Reading a Helical Interface on an Hpt Domain, One Mutation at a Time

The surface covered here is a helical face of an Hpt domain-containing protein from Hyphomicrobiales. It combines a greasy patch, a cluster of arginines and a glycine-rich stretch. Hpt domains typically relay phosphoryl groups in bacterial signalling. The binder is a 63-residue helical miniprotein that meets this face with its helices 2 and 3.

Target sequence: MNDVPEVSTAEVAGEETFQARMTELRRRFVERTRRDADLVRTFTSRLERGEPLAGDLLRDLARTAHGLSGAAGVFGFEAISEAAHRLERRVRRLDGDVGDPRPMLATLEAELEALWARADLV
Starting binder sequence: MITIEELREKLRKESDSYEKLRILGDAFEEYVENGMPREIARKLVLQAAIVSEMGRELKEAYR

Computed backbone of the complex, before any changes:
């Protein structure tokens, strides 16, 4: 079947409903990123004040970065996905040599701010 | 590797929107890690999410 047949009214309606569902899922993702950003900012603030990061807080950050990386990939936000992935890898290093996560936190925060600016205009 | 049917079932059983997004992301990454092109994996997991969401809405409408 090399030619696409004329689209029926039912097929057009189904495709429009599918696109509306896609848009809603994407909106839920964008809304979710604001909560993810609150956690990221908390970690940035603690690091700026020189406060220790407990193991459970590091695990929370890694888990959040992991989920954000995957979900952003699902919705095609590759820069966010990559920034979150880098943060997750830094935080999950098991040898205890975490290094400084602040540049990766700053990069992820900037990408999320760019996302929200575009979402507000659209 | 999670199948599309298993993915839809996990999404249908999950009521929390945050956890649904995690389930989608995990499935996406698993498909890509197993050699699926990212564009294909994205389409498949999004289709599963949409089908799951439509099925839930139909059940609620009919009680």
């Amino acid at each position: 079947m090399n030619d696409v047949p004329e689209v029926s009214t039912a097929e057009v309606a189904g495709e429009e409903t599918f696109q509306a569902r896609m848009t809603e899922l994407r909106r839920r993702f964008v809304e979710r990123t604001r909560r993810d950003a609150d956690l990221v900012r908390t970690f940035t603030s603690r690091l700026e004040r020189g406060e220790p990061l407990a193991g459970d807080l590091l695990r929370d950050l890694a888990r959040t970065a992991h989920g954000l990386s995957g979900a952003a990939g699902v919705f095609g936000f590759e820069a966010i996905s990559e920034a979150a992935h880098r943060l997750e890898r830094r935080v999950r290093r098991l040898d205890g040599d975490v290094g400084d996560p602040r540049p990766m936190l700053a990069t992820l925060e900037a990408e999320l701010e760019a996302l929200w600016a575009r979402a507000d205009l659209v | 590797m999670i199948t599309i049917e298993e993915l839809r079932e996990k999404l249908r059983k999950e009521s929390d929107s945050y956890e649904k997004l995690r389930i989608l992301g995990d499935a996406f990454e698993e498909y890509v890690e197993n050699g699926m092109p990212r564009e294909i994996a994205r389409k498949l997991v999004l289709q599963a999410a949409i089908v799951s969401e439509m099925g839930r809405e139909l059940k609620e409408a009919y009680r």

On the target, F18, M22, L25, F29, V74 and F75 supply the greasy patch. R21, R28, R32 and R35 supply positive charge, E78 is acidic, and G70 and G73 offer exposed backbone. In the starting design, binder L21, F28, V45, L46 and I50 covered the greasy surface. Binder R38 and R42 paired with target E78, while E53 and E57 paired with target R28 and R21. Both the structures and the verdicts on binding were computed, not measured, and either could be wrong.

Each step below changed the working design, meaning the best version so far. A mutation was carried forward only if the prediction improved.

1. Step 1 made G25L/L46W, with G25 on helix 2 and L46 on helix 3. Scored as a pair, the variant was predicted to be strongly detrimental, so the starting design remained the working design. Binder L46 had packed against target M22, V74 and F75, while G25 only grazed G70, A71 and V74. With both mutations, the model no longer settled on a reliable placement. Both new side chains are larger, so crowding is a likely reason, but the pair does not show which one mattered more.

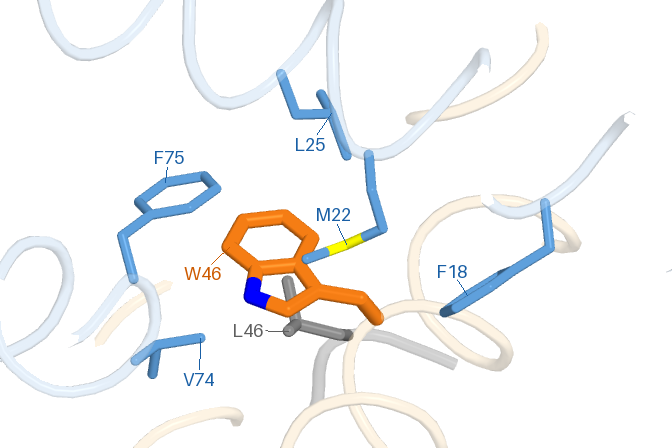
Close-up of L46W, with the old side chain in gray, the new one in orange and target residues F18, M22, L25, V74 and F75 in blue. Here and below, any dashes link polar atoms that lie close in one sampled model; the text counts only contacts that most of the models share.

2. Step 2 made Y18R, on helix 2. The predicted affinity went down, and the working design did not change. Y18 had packed on target R32, bonded to it through its own backbone, and made a hydrogen bond to target D36. R18 still packed on R32 and gained a hydrogen bond to target T64, but the bonds to R32 and D36 were gone. The likely problem is charge, since an arginine now sat close to another arginine.

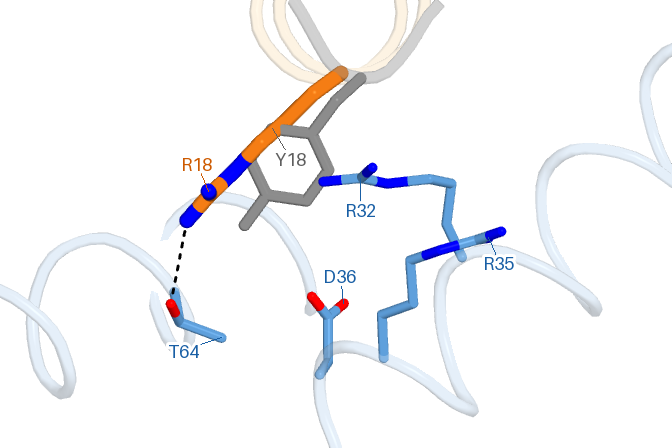
Close-up of Y18R with target residues R32, R35, D36 and T64.

3. Step 3 made Y18K/E29D, both on helix 2. When this pair was modelled, the complex with the target was strongly destabilized, and the working design stood. Y18 had its contacts with target R32 and D36, and the E29 side chain had packed on target G70 and bonded to its backbone. Neither set of contacts survived in a pose that could be trusted. Lysine again brought positive charge towards the target's arginines, which may have contributed, though E29D could also share the blame.

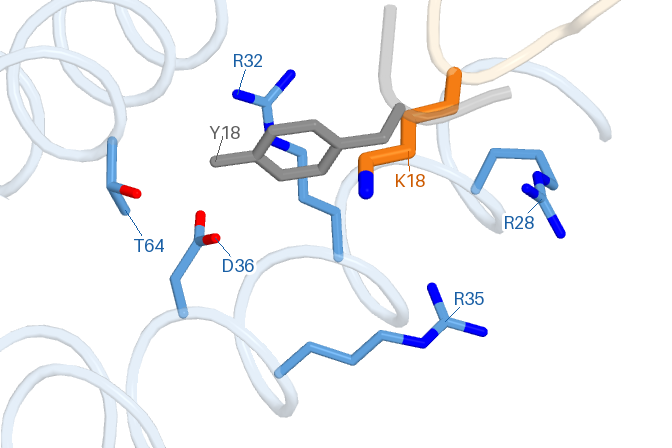
Close-up of Y18K with target residues R28, R32, R35, D36 and T64.

4. Step 4 made Y18R/V45F, joining helix 2 to helix 3. In the prediction, the pair appeared to compromise binding badly, and the working design was kept. V45 had packed on target V74, next to the greasy contacts of L46. The double mutant gave no dependable interface to read. Y18R alone had been predicted worse by a smaller margin, so V45F, or its combination with R18, probably added to the damage.

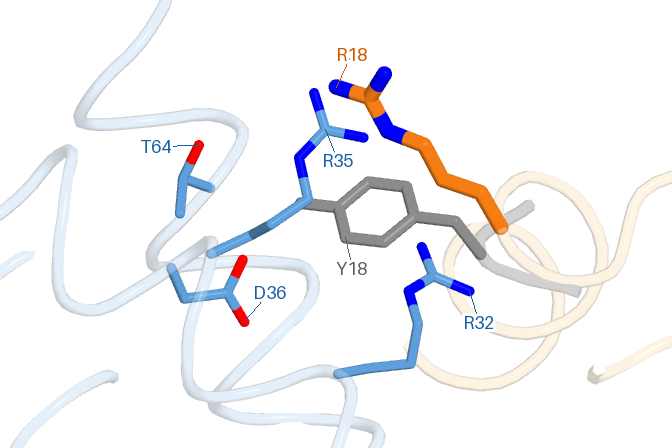
Close-up of Y18R, modelled together with V45F, with target residues R32, R35, D36 and T64.

5. Step 5 made F28I/E29Q, neighbours on helix 2. With both in place, binding to the target was expected to fall far below that of the working design, which therefore stayed. F28 had packed on target G73 and V74, and E29 had held the backbone of G70. The model lost confidence in where the binder sat. Isoleucine is greasy but lacks the flat aromatic ring, which may matter here, although the pair cannot separate that effect from E29Q.

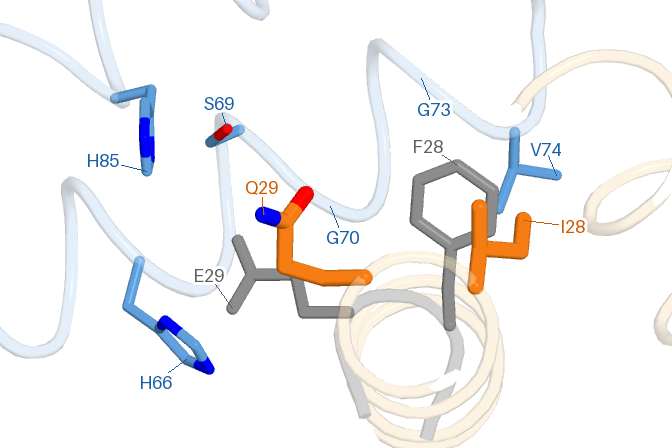
Close-up of F28I and E29Q with target residues H66, S69, G70, G73, V74 and H85.

6. Step 6 made F28D alone. Scored against the working design, it was predicted to be strongly detrimental and was not carried forward. The phenylalanine had rested on target G73 and V74, and with aspartate there the predicted complex lost its definition. The likely reason is polarity: a small charged group replaced a large greasy one beside a valine. Because this was a single mutation, the predicted loss belongs to position 28.

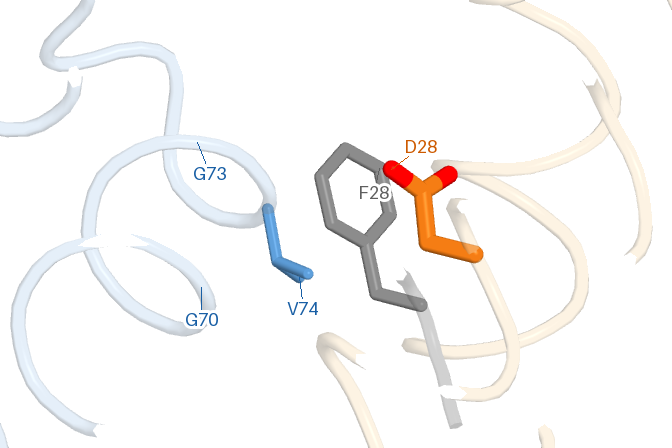
Close-up of F28D with target residues G70, G73 and V74.

7. Step 7 made D26Y/A49R, on helices 2 and 3. The predicted affinity dropped sharply, leaving the working design as it was. D26 had made a hydrogen bond to target H66, and A49 had sat at the edge of target L25 with little contact. No trustworthy arrangement emerged for the double mutant. Both replacements are much bulkier, so a poor fit is plausible, but the two effects cannot be told apart.

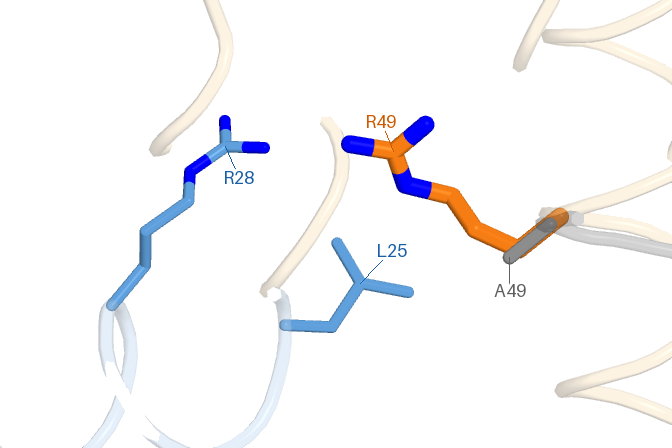
Close-up of A49R with target residues L25 and R28.

8. Step 8 made E29Q/I50F, on helices 2 and 3. When modelled, the complex was essentially unaffected in predicted strength, so the working design was retained. The binder did shift on the surface. Q29 bonded to target S69, to H66 and to the H66 backbone, and packed on H66 and G70. F50 kept target F18 but lost R21 and M22. Elsewhere, Y18 gained R28 and E31 and R38 gained S81, while the D26 bond to H66, the L21 packing on R32 and the L46 packing on F75 disappeared. The gains and losses may have roughly cancelled.

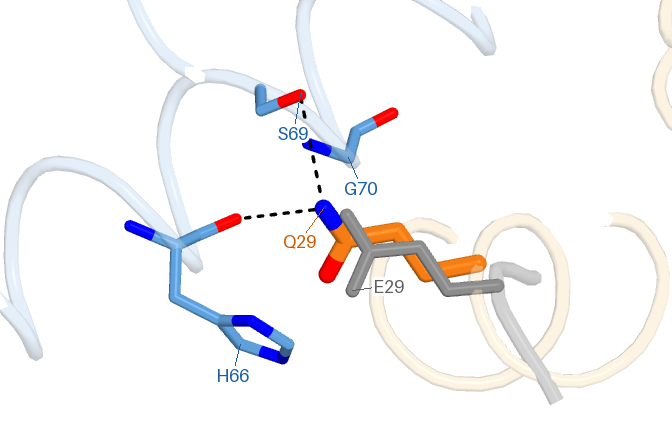
Close-up of E29Q with target residues H66, S69 and G70.

9. Step 9 made S17Q/S52G, on helices 2 and 3. In the prediction, the pair appeared to boost binding, and it became the working design. S17 had only brushed target R28 and R32, whereas Q17 packed on R28 and made a hydrogen bond to it. Position 52 had no steady target contact before or after. L21 exchanged packing on R32 for R28, and Y18 added R35. The longer, polar glutamine offers a likely reason, but S52G was never tested apart from it.

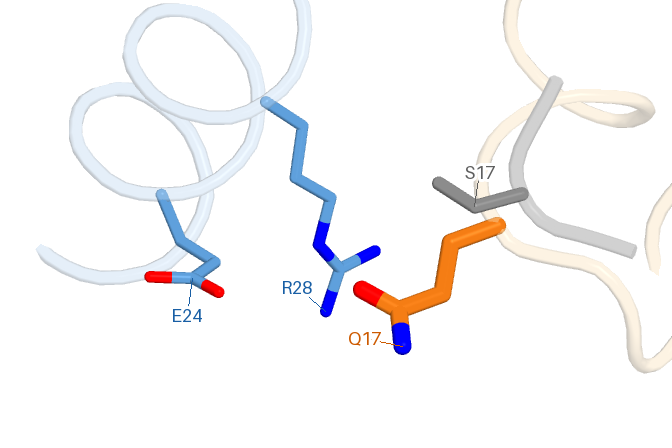
Close-up of S17Q with target residues E24 and R28.

10. Step 10 made R38E, on helix 3. Binding was expected to decrease greatly relative to the working design, so the mutation was dropped. R38 had formed a salt bridge with target E78 and a hydrogen bond to target S81. With glutamate there, the predicted interface became unreliable. The simplest inference is charge repulsion, since an acidic side chain now faced an acidic target residue.

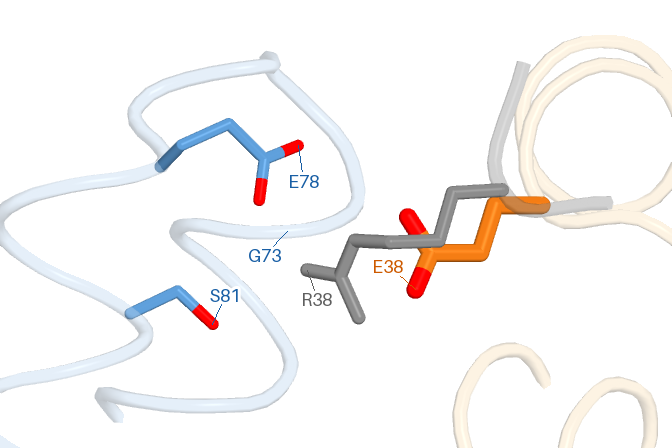
Close-up of R38E with target residues G73, E78 and S81.

11. Step 11 made Y18D/M54I, on helices 2 and 3. The variant scored as beneficial in the prediction and became the working design. D18 gave up the tyrosine's packing on target R32 and R35 and its backbone bond to R32, but formed a salt bridge with R35. I54 packed on target R21, where M54 had packed on G14, T17 and F18. L21 moved its packing from R28 back to R32. Negative charge among arginines is a reasonable explanation, though this step alone could not separate D18 from I54.

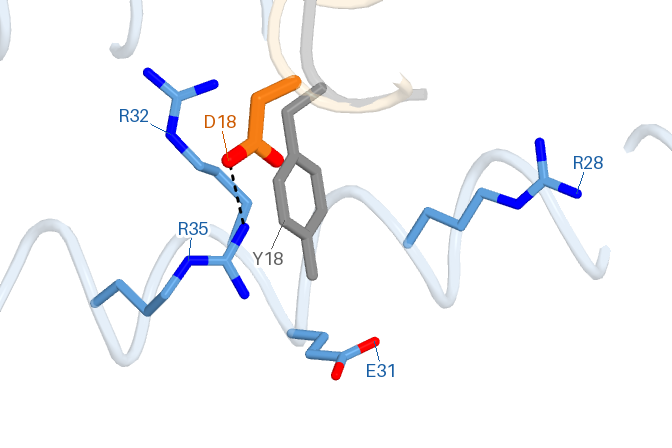
Close-up of Y18D with target residues R28, E31, R32 and R35.

12. Step 12 made R38I. The predicted affinity stayed flat, so the working design kept its arginine. The salt bridge with target E78 vanished and I38 found no steady partner. The E29 bond to the G70 backbone and the R42 packing on G76 were lost as well. The remaining contacts do not explain why so little changed. Compared with R38E, the result suggests that losing the favourable charge here is tolerated better than reversing it.

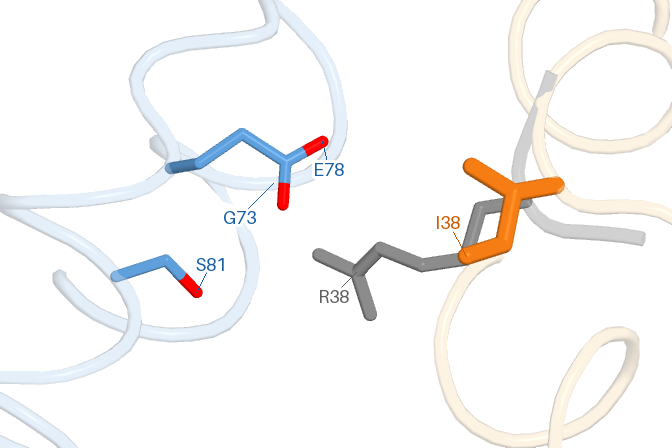
Close-up of R38I with target residues G73, E78 and S81.

13. Step 13 made D18Y, restoring tyrosine while leaving I54 in place. When modelled, the complex was destabilized, and the working design kept D18. Y18 recovered its backbone bond to target R32 and its packing on R32 and R35, while L21 gained R28 and I54 gained T17. Even so, the salt bridge to R35 was gone. This single mutation isolates position 18 and favors aspartate over tyrosine in this setting, probably because of its charge.

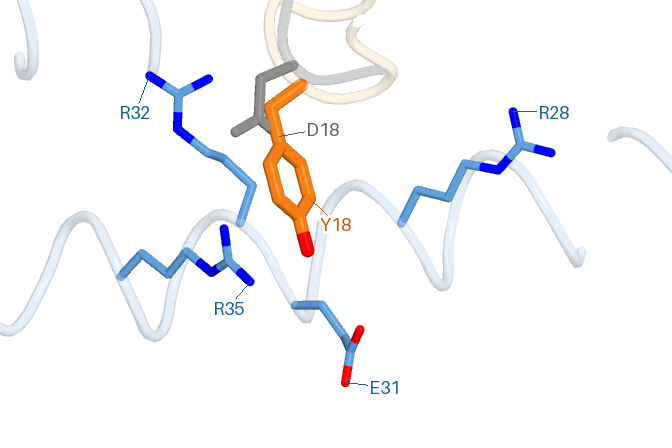
Close-up of D18Y with target residues R28, E31, R32 and R35.

14. Step 14 made G25F/L46F, on helices 2 and 3. In the prediction, the pair appeared to compromise binding severely, and the working design was unchanged. L46 had again been packing on target M22, V74 and F75, with G25 close to G70, A71 and V74. The new model offered no firm placement. As with G25L/L46W, added bulk at both sites is the likely trouble, and once more the two sites were changed together.

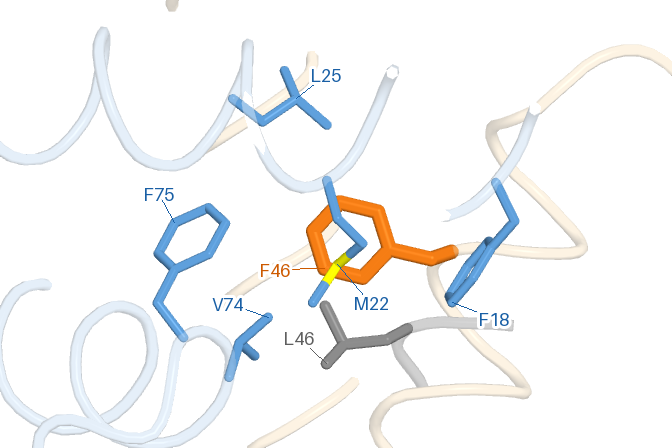
Close-up of L46F with target residues F18, M22, L25, V74 and F75.

15. Step 15 made D18T/R38I, on helices 2 and 3. Binding was expected to fall far below that of the working design, which was kept. T18 made only slight contact with target R32 and lost the salt bridge to R35. I38 lost E78, and R42 lost its packing on G76. R38I alone had been predicted level in this same working design, so the drop probably came from D18T or from the combination. Threonine carries no charge to offer R35.

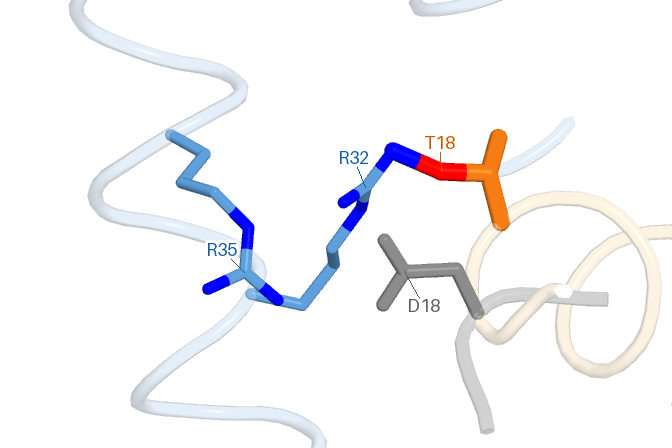
Close-up of D18T with target residues R32 and R35.

16. Step 16 made L24M, on helix 2. Scored alone, it was predicted to be beneficial and became the working design. L24 had hardly reached target V74, whereas M24 packed against it. R42 lost its hydrogen bond to the V74 backbone, a cost the prediction evidently absorbed. The likely reason is that methionine's longer, flexible, greasy side chain covers the valine better.

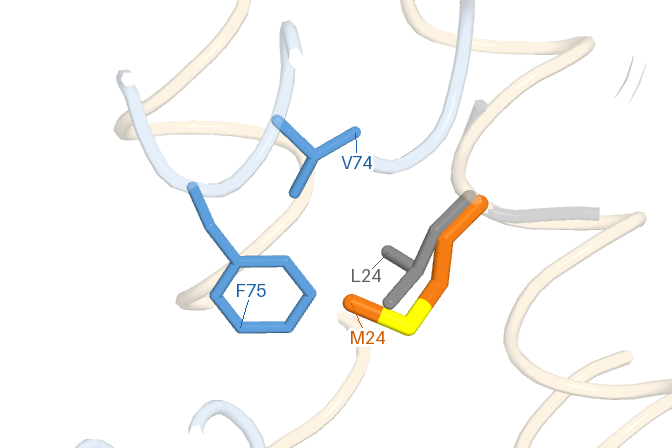
Close-up of L24M with target residues V74 and F75.

17. Step 17 made Q17D/Y31W, both on helix 2. The predicted affinity went down, and the working design kept Q17 and Y31. D17 formed a salt bridge with target R28, replacing the glutamine's hydrogen bond and packing. Position 31 had no steady target contact with either residue. The contacts do not explain the loss, and the pair does not assign it to either mutation.

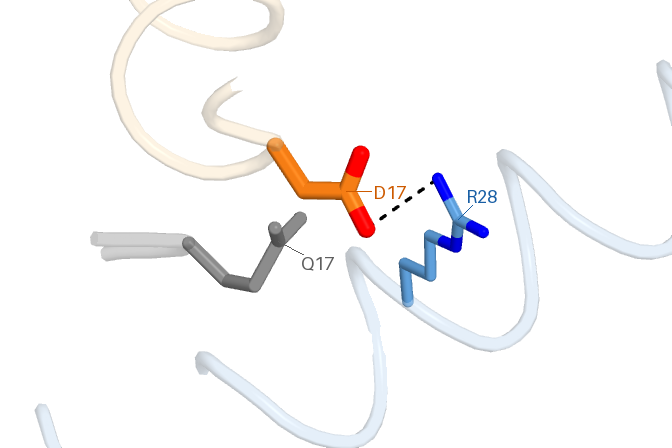
Close-up of Q17D with target residue R28.

The overall best was the working design from step 16, which carried S17Q, Y18D, L24M, S52G and M54I. It was predicted to bind far better than the starting design, with a confidently modelled interface.

Final binder sequence: MITIEELREKLRKESDQDEKLRIMGDAFEEYVENGMPREIARKLVLQAAIVGEIGRELKEAYR

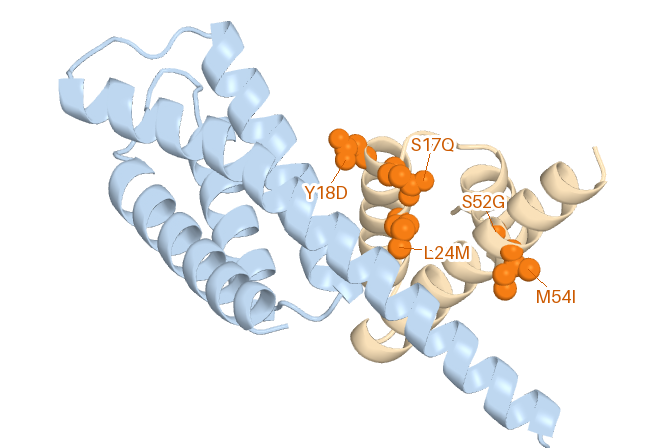
The whole final complex, with the target in pale blue, the binder in pale orange and the side chains that differ from the start as orange spheres.

What this target wants from a binder

For the greasy patch, the predictions favor side chains that fill the surface without crowding it. F28 sits on target G73 and V74, and aspartate there was predicted to be very damaging. Isoleucine also failed, but only alongside E29Q. M24 adds useful cover over V74. L46 is best left as leucine and G25 as glycine, since both pairs that enlarged them were predicted to do badly, although neither site was tested alone. V45 also packs on V74, and its one larger replacement came with an unfavorable mutation at position 18.

Among the target's arginines, the predictions favor an acidic residue at binder position 18. Aspartate there reaches R35 and outperformed tyrosine in a direct comparison, while arginine was predicted worse than tyrosine. Lysine and threonine appeared only in poor pairs. Charge is not a universal answer, however: at position 17, glutamine beside R28 came with a gain, while aspartate came with a loss despite its salt bridge, each time with a second mutation present. E53 and E57 also pair with R21 or R28, but neither was varied.

Near target E78, avoid negative charge. R38 can pair with it, and isoleucine was tolerated when tested alone, but glutamate was not. R42 also pairs with E78 and remains untested. Along the glycine-rich stretch, E29 bonds to the backbone of G70; glutamine was tolerated in one pair but not in another, so a strict need for glutamate is unproven. D26, which bonds to H66, is a sensible residue to keep, though its only replacement was tested together with A49R.